# A minibinder against a Nitrospirota gamma-butyrobetaine hydroxylase-like domain

The binder covered a surface where a largely hydrophobic loop runs into a strand bearing acidic side chains, with a tryptophan on another strand nearby. This surface belongs to a gamma-butyrobetaine hydroxylase-like N-terminal domain-containing protein from Nitrospirota. All structures and binding effects described here were computed, not measured.

Target sequence: MTAVALEPRDMEWLDKGVLGIHWSDGHKGVYPIRYLRQHCPCAACVDEWTGERRLKPDDVPLLIMLQDVEPVGRYGLQFKWSDGHDTGIYAYQLLRRLCQCDKCQPVKPVEPKSRRLM

Starting binder, 65 residues: QDRALRRILRDIRAYQRRFVRHGELDRDVVRRLRRAAERAHASARSRSERRQAMFLLEQLEAYLQ

Predicted structure:
């Protein structure tokens, strides 16, 4: 039996600092890249003994950029960040769970200035 | 290798600290970085360098929208 594994089919920039990933399951994932950096799974960012995140959210620059994204095997993507961090390999299942679109998470996009009077 | 790419990343890190400290997007800085990324893309010696330069360029252009 040949099952289609979860894989990215395409990537695009949806907005400033927001990466889109089109998944093989048809889902269009939405990823603010600062959020991805804050959730880096590598041993430098997560203590292997306690499970606590070593990286504090506010230590990630507001203007963080991606230098590169490369596949690792058939199971993940390695993200290389503009702050020099490059040890994070995000399994596809992790990336799928981190999606911030309206259906996956209650997080909403930043509203236009014309709505600030609410 | 990739002297142009290393310079862009150094400049991004320097401007990130300035941007974060003030909380404002400095569009003149972003335009300068975009031009540097365009030059790096045009002068890239490898497919990897060309891809990384284009990747940075696309992100910077999104900031100028």
């Amino acid at each position: 039996m040949t099952a289609v594994a979860l894989e990215p089919r395409d990537m695009e920039w949806l907005d400033k600092g927001v990466l889109g990933i089109h998944w093989s399951d048809g889902h269009k994932g939405v990823y603010p890249i600062r959020y991805l950096r804050q959730h880096c799974p590598c041993a430098a960012c997560v203590d292997e003994w306690t499970g606590e995140r070593r990286l504090k959210p506010d230590d990630v620059p507001l203007l963080i950029m991606l230098q590169d994204v490369e596949p690792v095997g058939r199971y993940g993507l390695q993200f290389k960040w503009s702050d020099g961090h490059d040890t994070g390999i995000y399994a596809y299942q992790l990336l799928r769970r981190l999606c911030q679109c309206d259906k996956c998470q209650p997080v909403k996009p930043v509203e236009p200035k014309s709505r600030r009077l609410m | 290798q990739d002297r142009a790419l290393r310079r862009i990343l150094r400049d991004i890190r320097a401007y990130q600290r300035r941007f974060v400290r003030h909380g404002e997007l400095d569009r003149d800085v972003v335009r300068r970085l975009r031009r540097a990324a365009e030059r790096a893309h045009a002068s890239a010696r490898s497919r990897s360098e060309r891809r990384q330069a284009m990747f940075l360029l696309e992100q910077l252009e999104a900031y100028l929208q």

The binder's first helix lay along target residues P61 to M65 and S82 to D83. Its third helix faced target W13, K16 and the stretch from L63 to E70.

## The outer contacts and the patch at target W13

Under L9Y, V20M and R51S together, the interface was predicted to become weaker. In the first helix, L9 had rested against target Q67 and S82, and V20 against target L62. In the third, R51 had formed salt bridges with target D68 and E70. The candidate had no reliable modelled placement, and the loss could not be assigned to any one change.

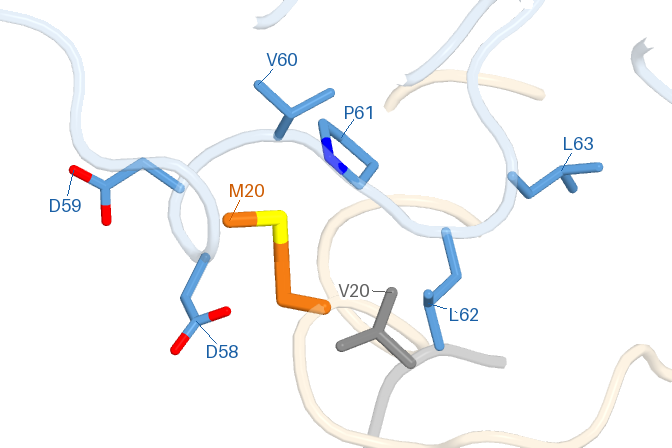
V20M is shown beside target D58 to L63, with the old side chain gray, the new one orange and the target's residues blue. In every panel, a dashed line is a polar contact in that particular model; the text follows the consensus of the predictions, so the two can differ.

With F55M, predicted binding went up. In the third helix, F55 had touched target W13, L66, D68 and V69, whereas methionine kept only W13 and L66. A flexible hydrophobic chain may have fitted there more comfortably than a rigid ring, despite touching less. This became the best design so far.

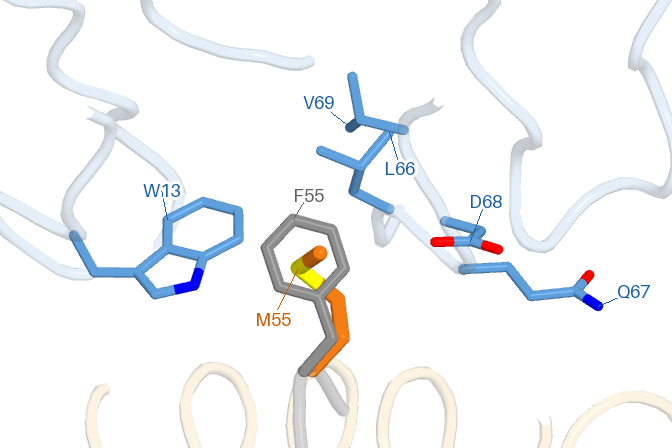
F55M is shown with target W13 and L66 to V69.

The modelled grip of the Q52T candidate loosened greatly. Q52, in the third helix, had hydrogen bonded to target Q67 and D68, while the shorter threonine merely touched Q67. Elsewhere, binder R13 lost its hydrogen bond to the backbone of target S82, M55 left target W13, and Y63 left target M65. The damage therefore seemed to spread beyond the changed position.

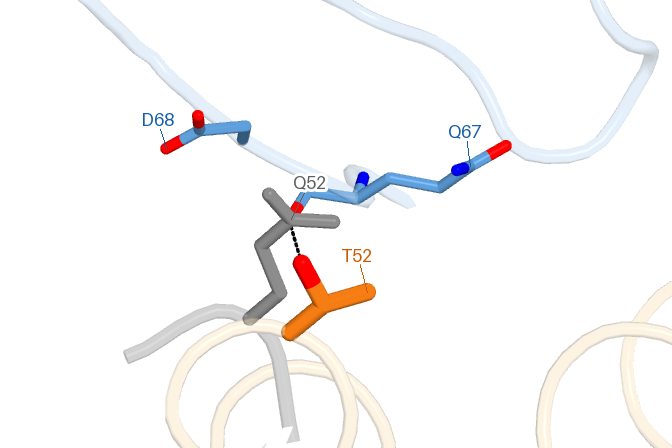
Q52T is shown with target Q67 and D68.

The F19Y candidate was expected to bind about as tightly as the best design so far. Either ring lay against target L62 from the first helix, and binder M55 picked up a contact with target V69. The added hydroxyl apparently offered little, and F19 stayed.

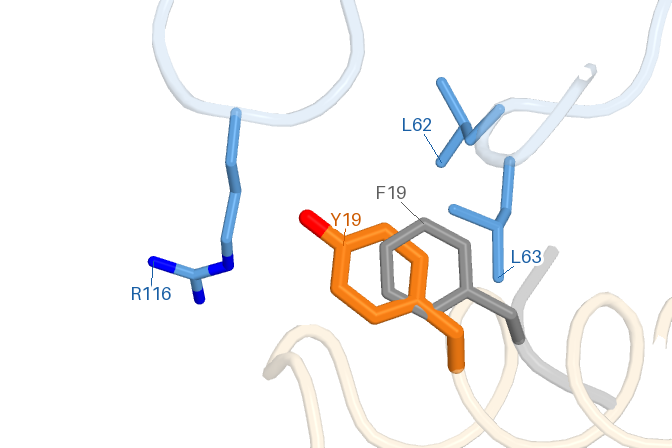
F19Y is shown with target L62, L63 and R116.

Under M55A, the predicted interface became much weaker. Methionine had reached target W13 and L66, and with alanine the binder found no convincing position. A lone methyl group probably left this hydrophobic patch unfilled.

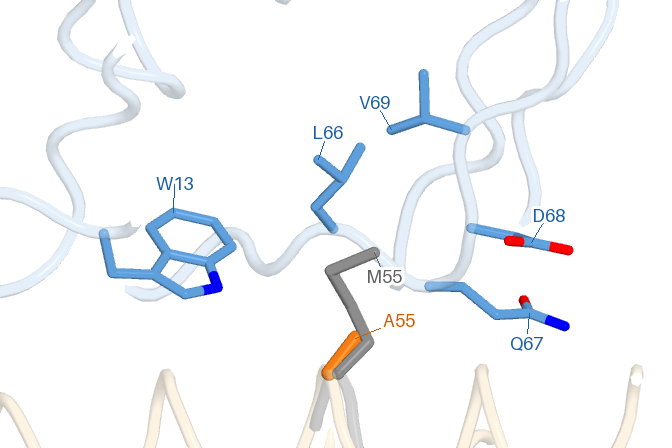
M55A, laid onto the earlier design's pose, is shown with target W13 and L66 to V69.

## Along the target's loop from P61 to L66

With Q16M, computed binding fell sharply. From the first helix, Q16 had lain against target P61 and L63 and hydrogen bonded to S82 and the backbone of L63. The candidate could not be placed with confidence. Methionine is similar in length but lacks the amide, so it may have crowded polar groups that it could not satisfy.

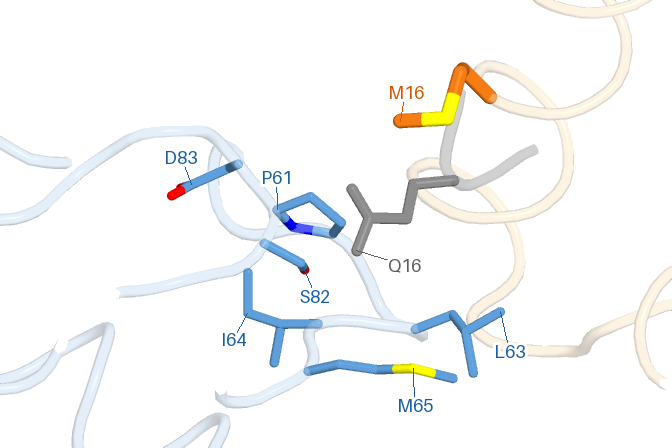
Q16M, laid onto the earlier design's pose, is shown with target P61, L63 to M65, S82 and D83.

The predicted hold of the Y63I candidate slackened markedly. Y63, near the end of the third helix, had spanned target K16, L63 and M65. Isoleucine gave no dependable complex, perhaps because a short, branched chain cannot cover the same area as a flat ring.

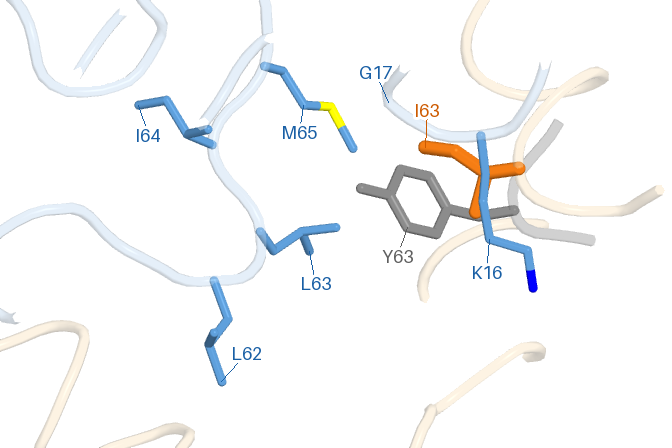
Y63I, laid onto the earlier design's pose, is shown with target K16, G17 and L62 to M65.

The Q59I candidate was expected to bind far less tightly than the best design so far. Q59 had nestled among target W13, M65 and L66 from the third helix, hydrogen bonding to the backbone of L66. No trustworthy arrangement emerged with isoleucine. Even in these hydrophobic surroundings, the target's backbone seemed to need a well-placed polar partner.

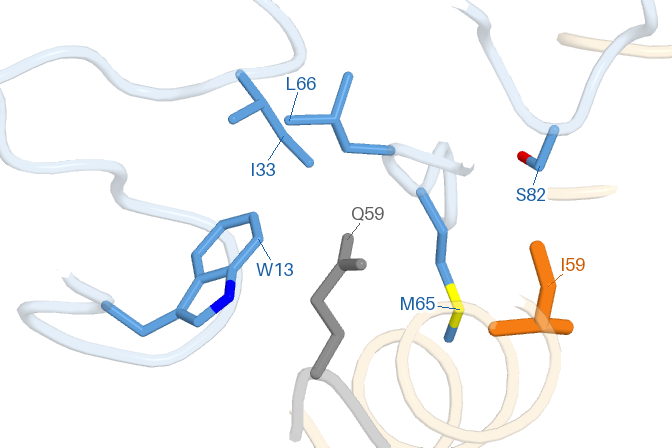
Q59I, laid onto the earlier design's pose, is shown with target W13, I33, M65, L66 and S82.

Under Q16V, the modelled interface weakened greatly, and the binder's position became uncertain. Like methionine, valine could not replace the hydrogen bonds to target S82 and the L63 backbone. Two differently shaped hydrophobic residues had now fared poorly, suggesting that this spot disliked a nonpolar side chain.

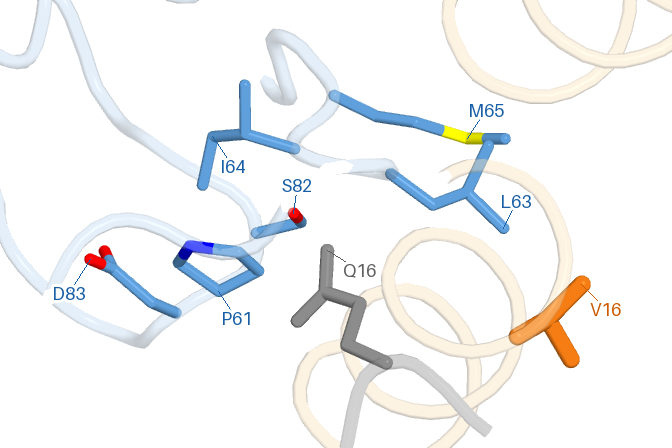
Q16V, laid onto the earlier design's pose, is shown with target P61, L63 to M65, S82 and D83.

## The margins of the site, near target W13 and L62

With E58Y, predicted binding stayed about level. Both side chains only grazed target W13 from the third helix, so the new ring found little to stack against. Binder L9 lost its contact with target S82, and binder R13 its hydrogen bond to that residue's backbone, without evident cost. E58 was kept.

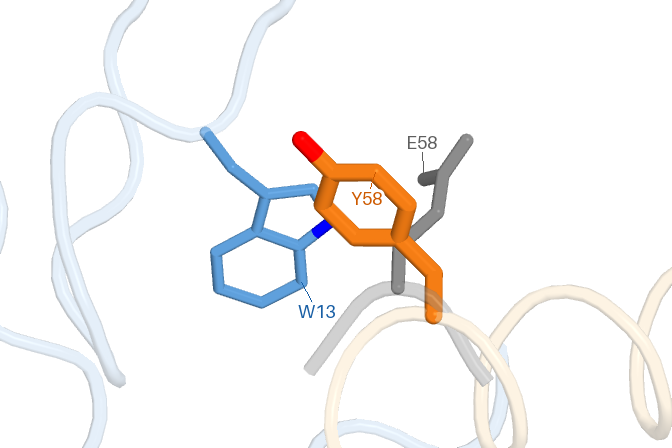
E58Y is shown with target W13.

The computed grip of the candidate combining Q16S, F19V and A62L tightened. S16 touched target L63 but made neither of glutamine's hydrogen bonds, and V19 only brushed target L62 and L63. In the third helix, alanine at 62 had touched target K16, and leucine reached W13 as well. Binder Y63 lost contact with target M65.

The added hydrophobic contact may have helped, but no change was tested alone. The hydrogen bonds of Q16 were evidently dispensable in this combination, where a small polar residue took its place. All three changes entered the best design so far.

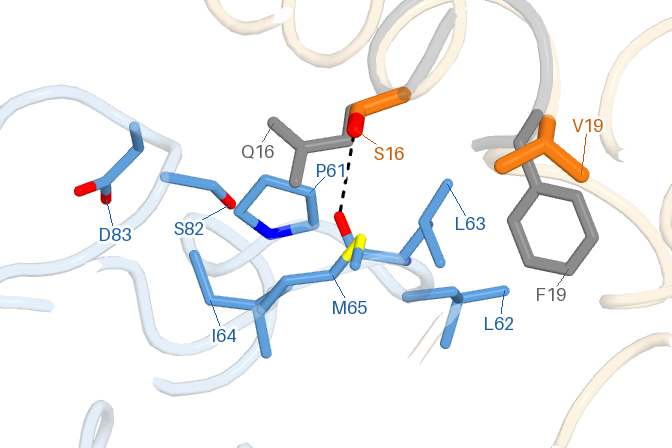
Q16S and F19V are shown with target P61 to M65, S82 and D83.

The candidate with L25M, Q59W and Y63Q was expected to bind far more weakly than the best design so far. L25, in a binder loop, had only skimmed target L63, while Q59 had bonded to the target's L66 backbone and Y63 had covered target K16 and L63. No credible complex formed in the model. Losing the amide at 59 and the ring at 63 echoed earlier losses, though their shares could not be separated.

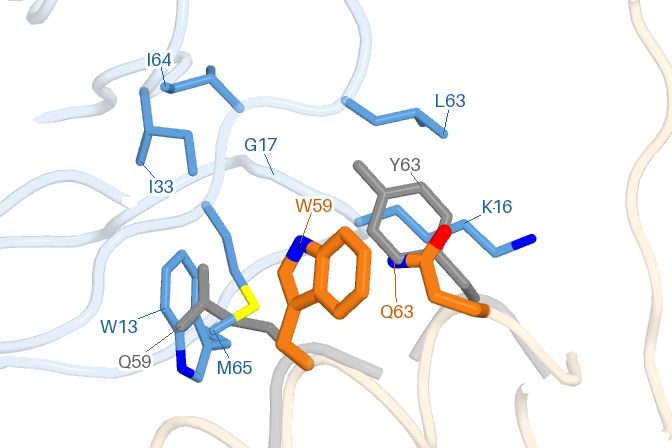
Q59W and Y63Q are shown with target W13, K16, G17, I33 and L63 to M65.

Under V20D, the interface was predicted to become much stronger. Valine had hardly reached target L62, whereas aspartate hydrogen bonded to its backbone. Binder E58 also settled against target W13, and M55 lost a contact with target Q67. A carboxylate can accept a bond from an exposed backbone NH, which probably anchored this end of the first helix. This candidate became the best design so far.

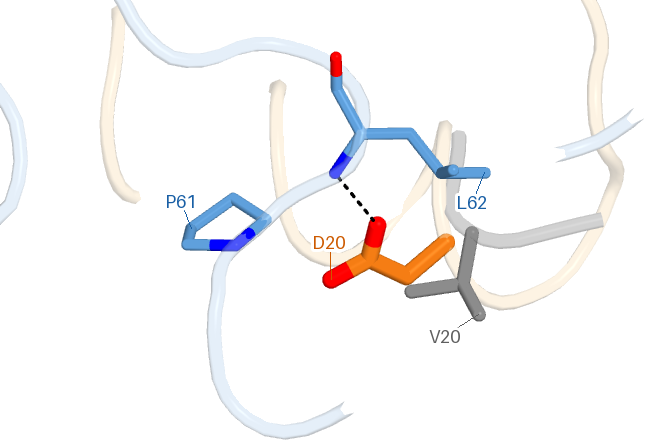
V20D is shown with target P61 and L62.

## The third helix and the target's acidic strand

With R51F, modelled binding stayed roughly where it was. The salt bridges to target D68 and E70 gave way to a ring lying against D68. Binder Q52 gained a hydrogen bond to D68, while M55 lost target W13. Either the salt bridges contributed little or the new contacts compensated. R51 was retained.

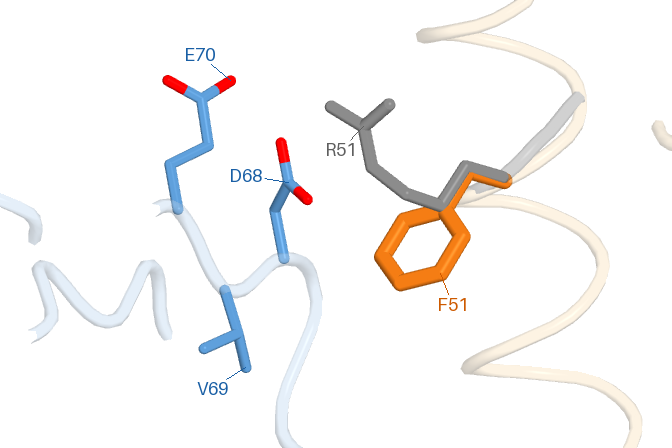
R51F is shown with target D68, V69 and E70.

The predicted grip of the candidate carrying M55I, Q59Y and L60H loosened severely. These third-helix positions had covered target W13, M65 and L66, with L60 resting on M65. The binder no longer had a well-defined placement. Branching at 55, polarity at 60 or the missing amide at 59 could each have contributed.

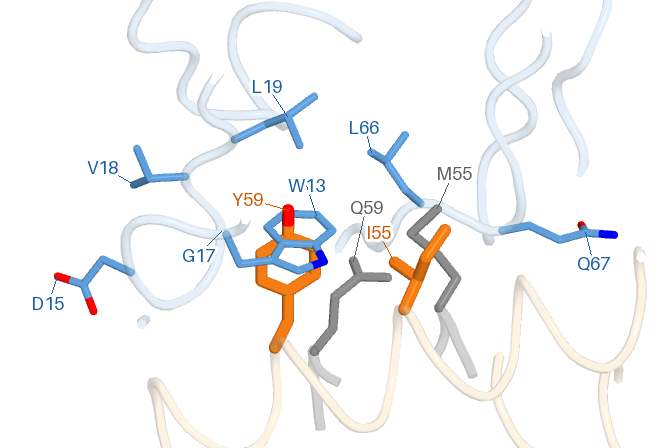
Q59Y and M55I, laid onto the earlier design's pose, are shown with target W13, D15, G17 to L19, L66 and Q67.

The candidate with L9Y, R51K and Q52L was expected to bind about as tightly as the best design so far, and it was not carried forward. Y9 kept leucine's contacts with target Q67 and S82. K51 kept the salt bridge to target D68 and traded the one to E70 for a hydrogen bond to the V69 backbone. L52 touched target D68 but lost Q67. Elsewhere, binder M55 exchanged target W13 for D68, and binder L62 reached target D15.

Position 52 could thus do without hydrogen bonds in this combination, so threonine's earlier cost may have reflected its short, branched shape.

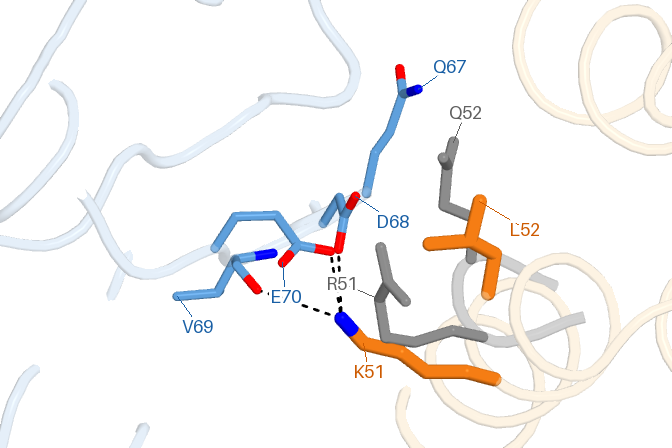
R51K and Q52L are shown with target Q67 to E70.

## The interface as a whole

The best design overall carried F55M, Q16S, F19V, A62L and V20D. It had a confidently modelled interface and was predicted to bind far better than the starting binder.

Final sequence: QDRALRRILRDIRAYSRRVDRHGELDRDVVRRLRRAAERAHASARSRSERRQAMMLLEQLELYLQ

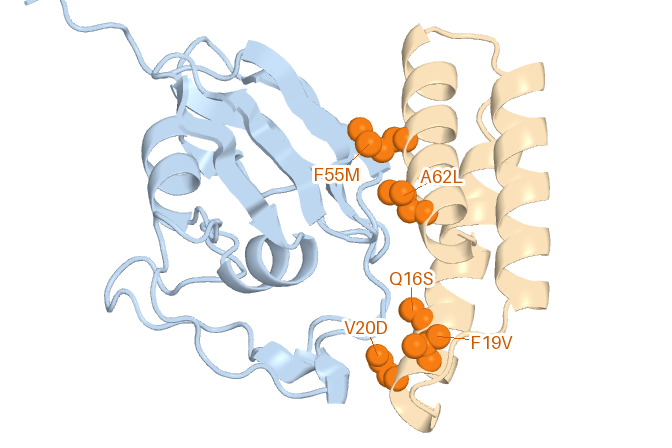
The final complex is shown with the target pale blue, the binder pale orange and the side chains that differ from the start as orange spheres.

The predictions favored hydrophobic cover over target W13 and the L63 to L66 stretch, joined to precise hydrogen bonds with the target's backbone. On the binder, that meant methionine at 55, tyrosine at 63, glutamine at 59 bonding to target L66, and aspartate at 20 bonding to target L62. Serine at 16, valine at 19 and leucine at 62 were favored as a set. Binder positions 9, 51 and 58 appeared more tolerant.

The changes to avoid, by these predictions, were methionine or valine at 16, threonine at 52, alanine at 55 and isoleucine at 63. Every candidate that replaced Q59 also fared far worse, which made that glutamine one to keep.